The target was an AsnC family transcriptional regulator from Verrucomicrobiota: MEKLLKLITDGEALSTEQMGKILGLTRDELDAEFQKLIDANILLGWRAVLNPDVDDSMVHAAIELRINPERDGGFDKLAQRISKFDQVDSCFLMSGAYDLLLFVKAKSLRGVASFVYEKLATIGGVTSTATHFFLKTYKQQGFIIQKDSANGDRLMYSP

The starting design was a 64-residue minibinder: MTFEKLFEDTRNGEFSPEHAEFFEDNMDEFGEFLMEKAKSGEITEIEKYEILYPAFNKTFGDFQ

A model of the two together, with the target as the first chain:
């Protein structure tokens, strides 16, 4: 189980056959090991890491939330409620100057505004937001995104 | 209020409740206006978002 976790988190594109050979497992044994990870709530799901340019129309933002817990009774319930919105890709309880950090996506600037205005502003206890738009992604989930052979890989210059 | 005036005022750090109301009413079209400026080379993509960030957050960021 621990060896399988290492293989699937290293970012190599290994086939099922390759993983079975490395681990010394049959296909059925490997499938059973995967099921154990799912049942234990260790493997939460599968997600491809894509170049954000694939869906160039989407607006990505980081939203800082300030919360007054006296009105809502606690951070956990509020964070769980916010995490259920489809626009929210990530929700973190933060140390420091603000309470929650959201990573969100929407089809437009108005989509982000509507999420803030219609969803976040209507939740008791959310007092303010600060929305930061992603301009360019260089690395995500351990993958380098912006590989431009004219700029970086040939002559080691940077404009 | 025009898109050019909203752009120039915001760039100069001037953003009143009147600017916020105009931005809220015309946000998508103002976004297109800025996109055309960026495509023509009048501003960069970074400069476009240096306008959008304060406009957005001064309009929507404070719930009272």
């Amino acid at each position: 189980m621990e060896k399988l976790l290492k293989l699937i988190t290293d970012g190599e594109a290994l086939s099922t056959e390759q993983m079975g050979k490395i681990l010394g497992l049959t296909r059925d044994e490997l499938d059973a090991e995967f099921q154990k990870l799912i049942d234990a709530n260790i493997l939460l799901g599968w997600r491809a890491v894509l170049n954000p340019d694939v869906d160039d129309s989407m607006v990505h933002a980081a939203i800082e939330l300030r919360i007054n817990p006296e009105r809502d009774g606690g951070f956990d319930k509020l964070a769980q409620r916010i995490s259920k919105f489809d626009q929210v890709d990530s929700c973190f309880l933060m140390s420091g100057a603000y309470d929650l950090l959201l990573f969100v996506k929407a089809k437009s600037l108005r989509g982000v505004a509507s999420f803030v205005y219609e969803k976040l502003a209507t939740i008791g206890g959310v007092t303010s937001t600060a929305t930061h738009f992603f301009l360019k992604t260089y690395k995500q989930q351990g993958f380098i995104i912006q590989k431009d052979s004219a700029n970086g890989d040939r002559l080691m210059y940077s404009p | 209020m025009t898109f050019e005036k909203l752009f120039e005022d915001t760039r100069n750090g001037e953003f009143s409740p009147e600017h916020a109301e105009f931005f809220e009413d015309n946000m998508d079209e103002f976004g297109e206006f800025l996109m055309e400026k960026a495509k023509s080379g009048e501003i960069t993509e970074i400069e476009k978002y240096e306008i959008l960030y304060p406009a957005f957050n001064k309009t929507f960021g404070d719930f009272q």

The site combined a helix, carrying the target's L109, R110 and A113, with a strand running from T127 to F133 and the loop residue L135 just beyond. The binder's helix 2 lay against the target helix, its helix 3 bridged helix and strand, and its tail ran along the strand's backbone. All structures and outcomes here were computed rather than measured. Each swap names a binder residue.

The first mutant was M27I, in helix 2, where methionine rested on the target's L109, R110 and A113. Grafting it onto the starting design improved the predicted grip, and it was kept. Isoleucine left A113 but held the others, while binder D28 gained a hydrogen bond to the target's L109 backbone. The shorter side chain may have let the helix settle closer.

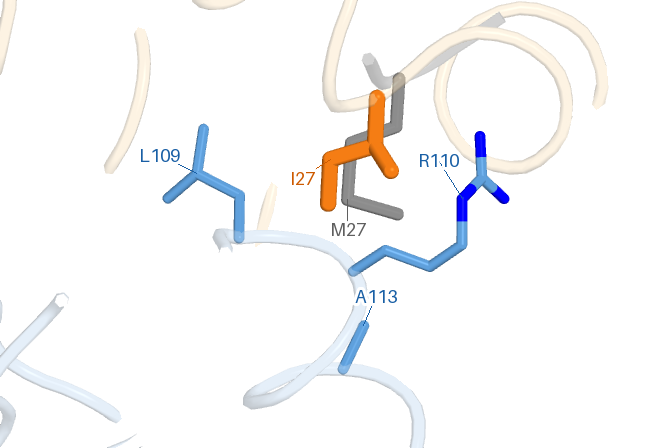
M27I beside target L109, R110 and A113, with the old side chain gray, the new one orange and target residues blue. Only one of the repeated predictions is pictured each time, with dashes for its possible hydrogen bonds; the text counts only contacts that most of the models share.

Next, the reversal I27M was paired with F56V in helix 3. Isoleucine had touched target L109 and R110, and phenylalanine had nestled among target V112, A113, V116, T131 and F133. Computed binding was far weaker. No reliable pose emerged. Since the starting design had docked with methionine, losing the large ring was the likelier cause.

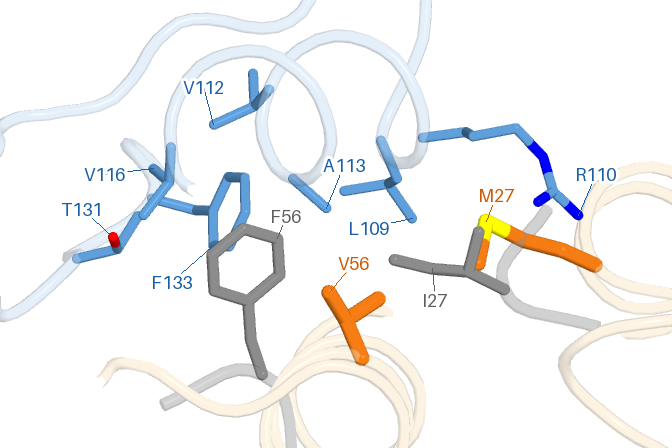
F56V and I27M with target L109, R110, V112, A113, V116, T131 and F133.

D28L came with Y49M. The aspartate had hydrogen-bonded to the target backbone at L109 and R110 and formed a salt bridge with R110, while the tyrosine had leaned on target F133 and L135. In prediction, this mutant fell far short of the best design so far. It could not be placed confidently. Losing either the polar anchor or the aromatic packing could have been responsible.

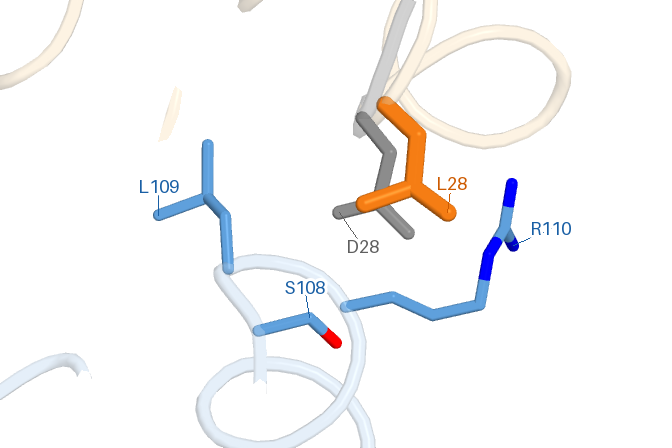
D28L with target S108, L109 and R110.

E29L and Y49R changed a glutamate that grazed target R110 and the same helix 3 tyrosine. With these swaps, predicted affinity fell. Leucine found no steady partner, and arginine kept target L135 but lost F133. A charged chain probably suited that hydrophobic patch less than a ring, though neither swap was tried alone.

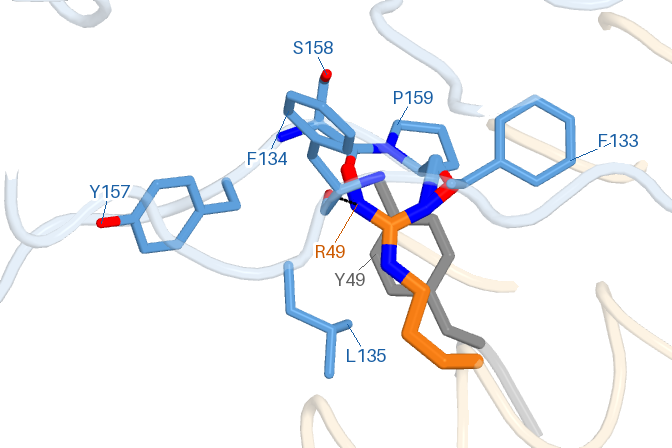
Y49R with target residues including F133, F134 and L135.

G61N replaced a tail glycine whose backbone hydrogen-bonded to that of target T129. The bottom line was poorer predicted binding. Asparagine still bonded to the T129 backbone, but the pairing of main chains was gone. Glycine's flexibility may have helped the tail align with the strand.

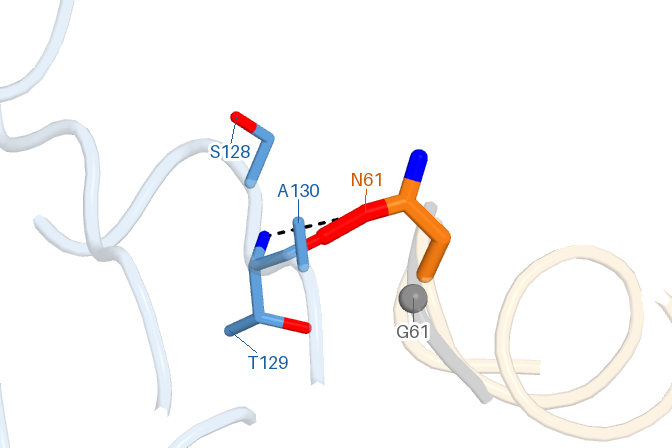
G61N with target S128, T129 and A130.

E24F altered a helix 2 glutamate whose backbone bonded to target R110. Adding it to the best design so far tightened the modelled grip, and it was carried forward. The new ring met target Y117, and binder D28 now packed against target R110. Contact between the aromatic rings plausibly extended the interface.

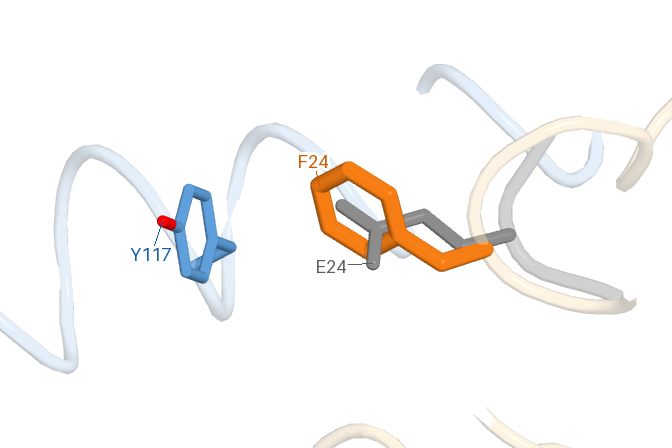
E24F with target Y117.

I46V trimmed a helix 3 isoleucine that rested on target L135. Computed binding was essentially unaltered, and isoleucine stayed. Valine only brushed L135, suggesting that this contact contributed little.

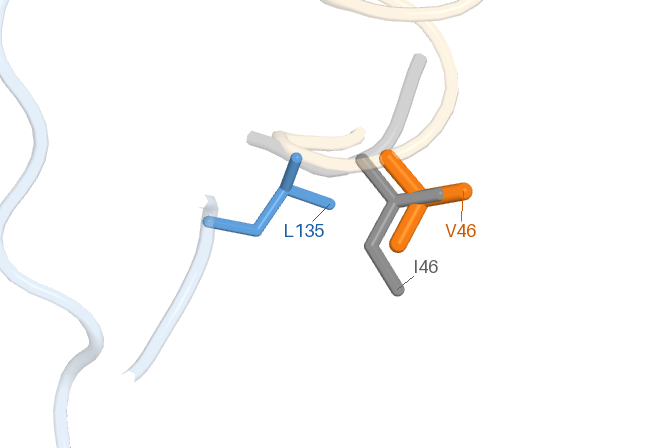
I46V with target L135.

N26L replaced a helix 2 asparagine that scarcely reached target R110. The mutant was predicted to perform far below the best design so far. No dependable pose was found. Such a faint original contact did not explain so large a loss.

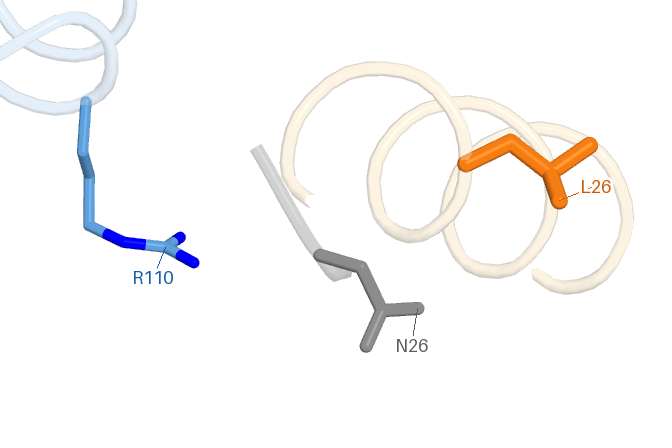
N26L, laid onto the earlier design's pose, with target R110.

N12K put a positive charge in helix 1, where asparagine had no lasting target contact. Expected affinity held steady, and the swap was set aside. Lysine found no partner either, presumably lying too far from the site.

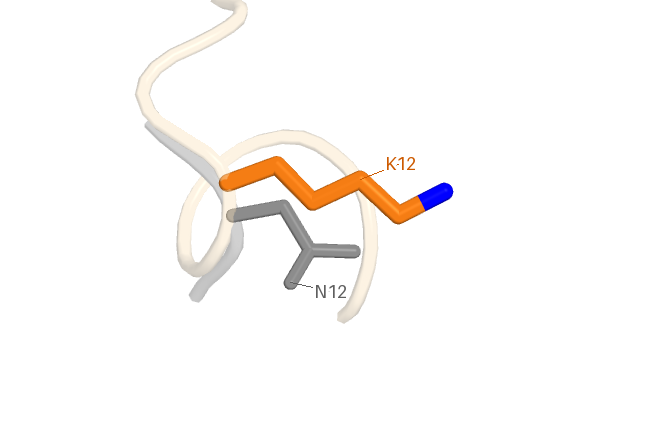
N12K, with no target residue close enough to draw.

N57S shortened a helix 3 asparagine that lay against target A130 and T131 and hydrogen-bonded to the T131 backbone. The result was much poorer predicted binding. The mutant had no convincing placement. Serine, although polar, was probably too short to reach the strand in the same way.

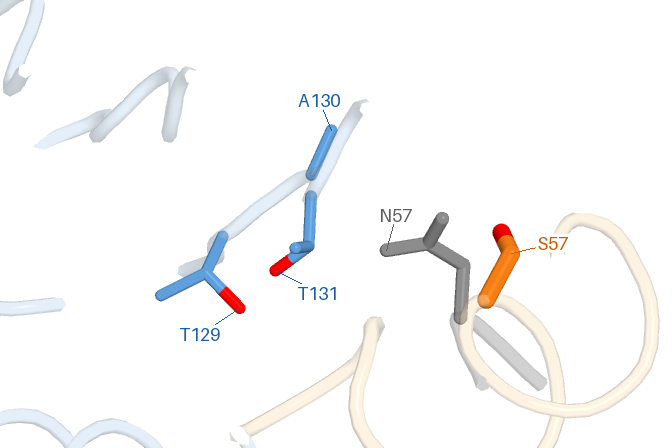
N57S with target T129, A130 and T131.

E50D shortened a helix 3 glutamate with no regular target partner. Grafting it onto the best design so far left the predicted grip about the same, so it was not retained. Aspartate kept the charge and likewise stayed clear of the target.

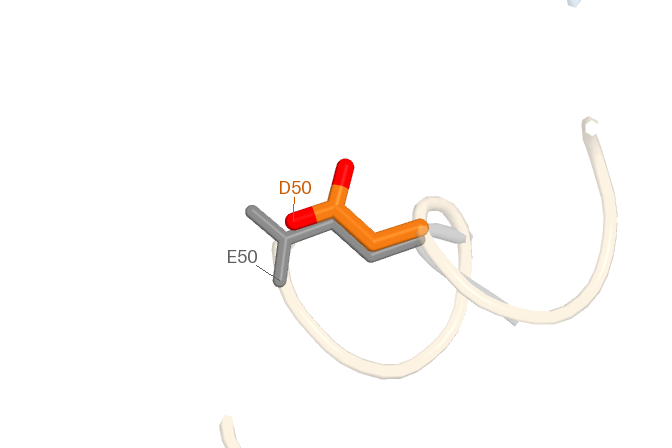
E50D, with no target residue within drawing range.

F56Y added a hydroxyl to the ring seated among target V112, A113, V116, T131 and F133. Computed binding was much weaker. The pose became uncertain, perhaps because this largely nonpolar pocket offered the hydroxyl neither room nor a partner. Together with the valine mutant, this suggested a pocket selective for both size and polarity.

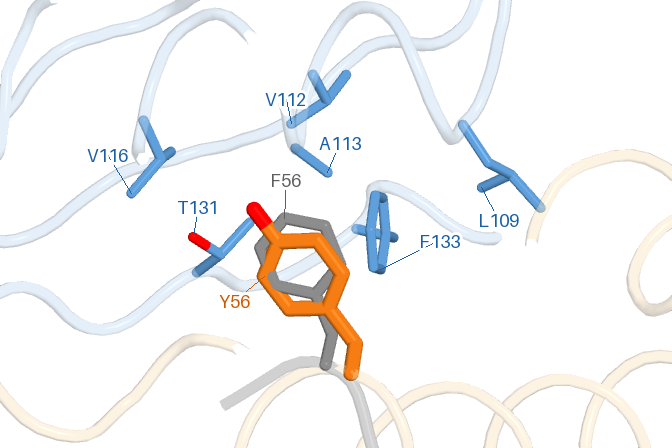
F56Y with target L109, V112, A113, V116, T131 and F133.

H19N in helix 2 and P54I in helix 3 changed residues that had no steady hold on the target. The mutant outperformed the best design so far in prediction, and both swaps were kept. Neither new residue engaged the target, so contacts did not explain the gain. Removing proline might have steadied helix 3, but the two effects were not separated.

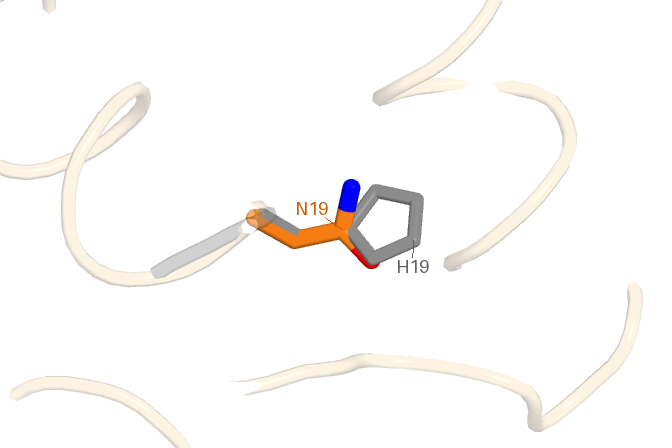
H19N, with no target residue near enough to show.

D28A was combined with F63W. The aspartate had bonded to the target's L109 and R110 backbone. The tail phenylalanine had touched target V116, L120, A121, V126, T127 and T129, pairing its backbone with T127. Through these swaps, predicted affinity fell sharply. Alanine lost the hydrogen bonds and merely skimmed R110, while tryptophan kept the packing and added target S128 but lost the backbone pairing. Either loss could have mattered.

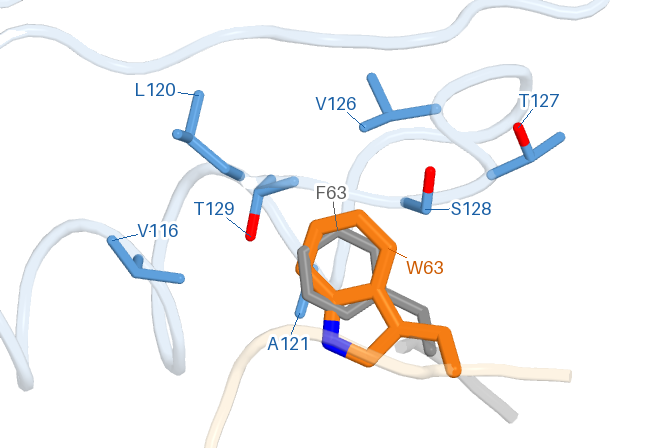
F63W with target V116, L120, A121 and V126 through T129.

K48A removed a helix 3 lysine that made no consistent target contact. The verdict was improved predicted binding, and the swap was carried forward. Alanine made no such contact either, leaving the gain unexplained at the interface. Its preference for helices may have helped.

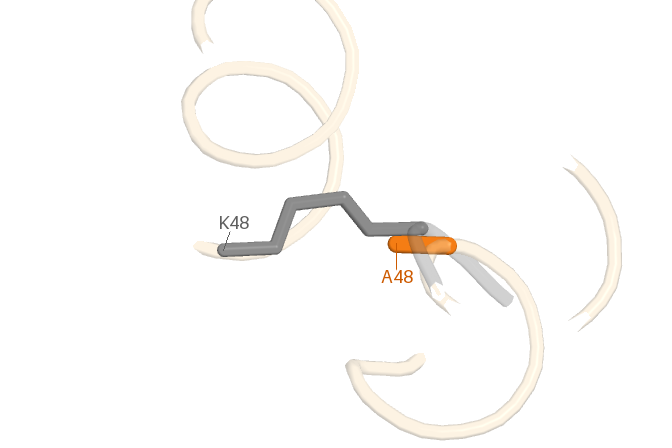
K48A, with no target residue close enough to appear.

S40K changed a helix 2 serine that stood apart from the target. Placing it in the best design so far left the modelled grip about unchanged, and serine stayed. Lysine also lacked a steady partner, consistent with a position outside the interface.

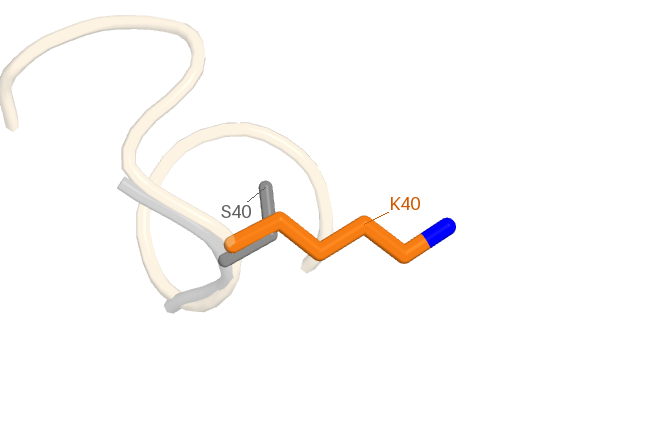
S40K, with no target residue near enough to draw.

F24V accompanied D28E. The phenylalanine had rested on target Y117, its backbone bonded to target R110, and the aspartate had held the target's L109 and R110 backbone. Computed binding was weaker. Valine lost Y117, and binder D25 lost a backbone hydrogen bond to R110, although glutamate kept the aspartate's bonds and added one to target S108. Lost ring packing or a shift caused by the longer acid may have outweighed that addition.

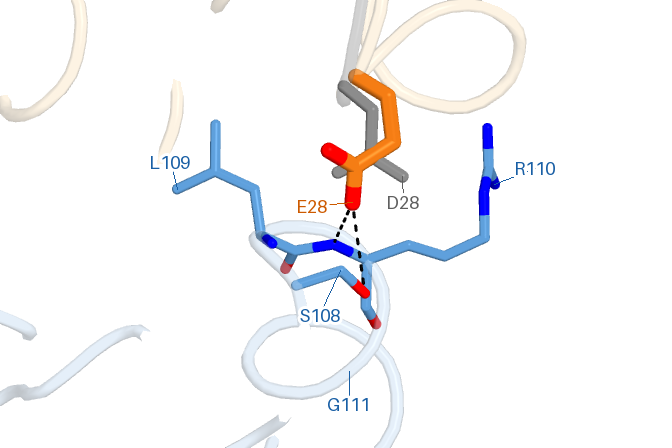
D28E with target S108, L109, R110 and G111.

F60L replaced a helix 3 ring lying on target A113 and Y117. The mutant was predicted to perform like the best design so far and was not adopted. Leucine kept both contacts, while binder F63 gained target S128 and binder F56 lost target V116. Hydrophobic bulk seemed sufficient here.

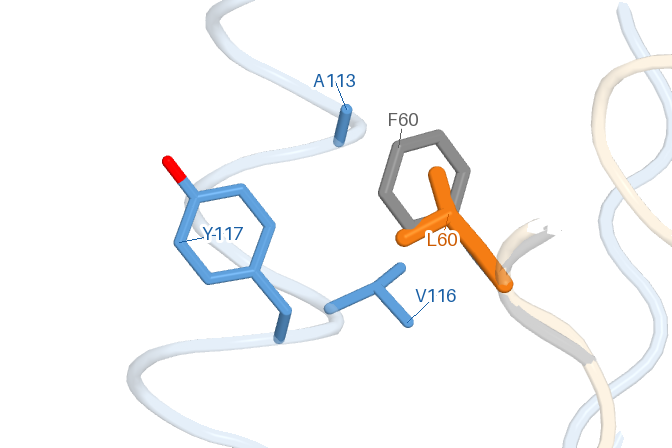
F60L with target A113, V116 and Y117.

Q64R changed the binder's terminal glutamine, which leaned on target T127. Predicted affinity barely moved, and glutamine remained. Arginine made the same contact, which apparently depended little on the side chain's tip.

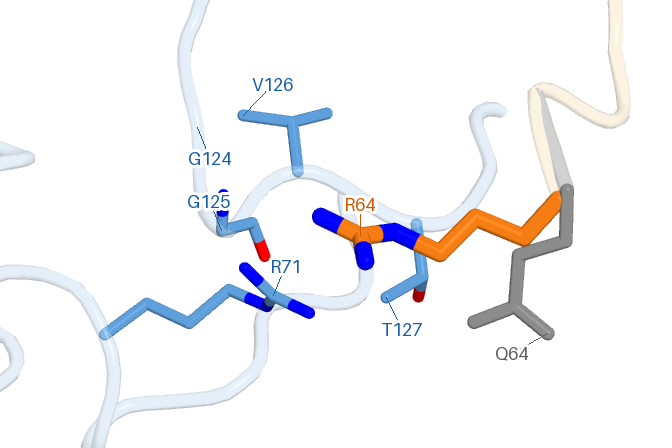
Q64R with target R71, G124, G125, V126 and T127.

The best design overall carried H19N, E24F, M27I, K48A and P54I. It had a confidently modelled interface and was predicted to bind far better than the start.

Its sequence was: MTFEKLFEDTRNGEFSPENAEFFFDNIDEFGEFLMEKAKSGEITEIEAYEILYIAFNKTFGDFQ

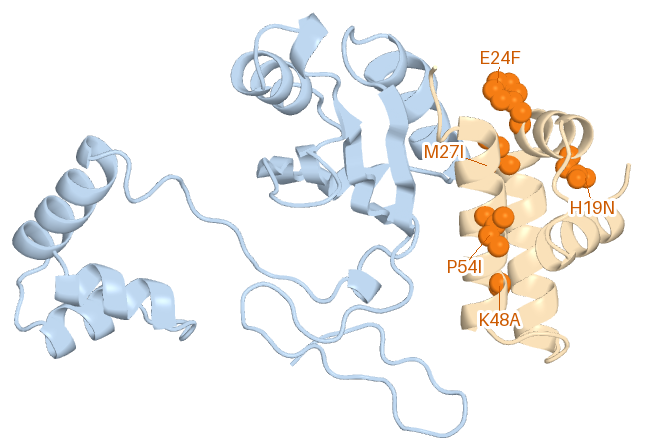
The final complex, with the target pale blue, the binder pale orange and side chains that differ from the start as orange spheres.

Against this target, the predictions favored closely fitted hydrophobic packing bordered by hydrogen bonds to the target's backbone. On the binder, that meant phenylalanine at 56 between the target's helix and strand, isoleucine at 27 against target L109, and an aromatic ring at 24 against target Y117. Asparagine at 57 and glycine at 61 were preferred along the strand. Aspartate at 28, tyrosine at 49 and phenylalanine at 63 also appeared worth keeping, although they were changed only in pairs.

Binder positions 46, 60 and 64 tolerated the replacements tried, as did 12, 40 and 50. Away from the contacts, the predictions favored alanine at 48 and asparagine at 19 together with isoleucine at 54. They argued against a smaller or more polar residue at 56, a shorter one at 57, leucine at 26, and swaps that cost the tail its backbone pairing with the target strand.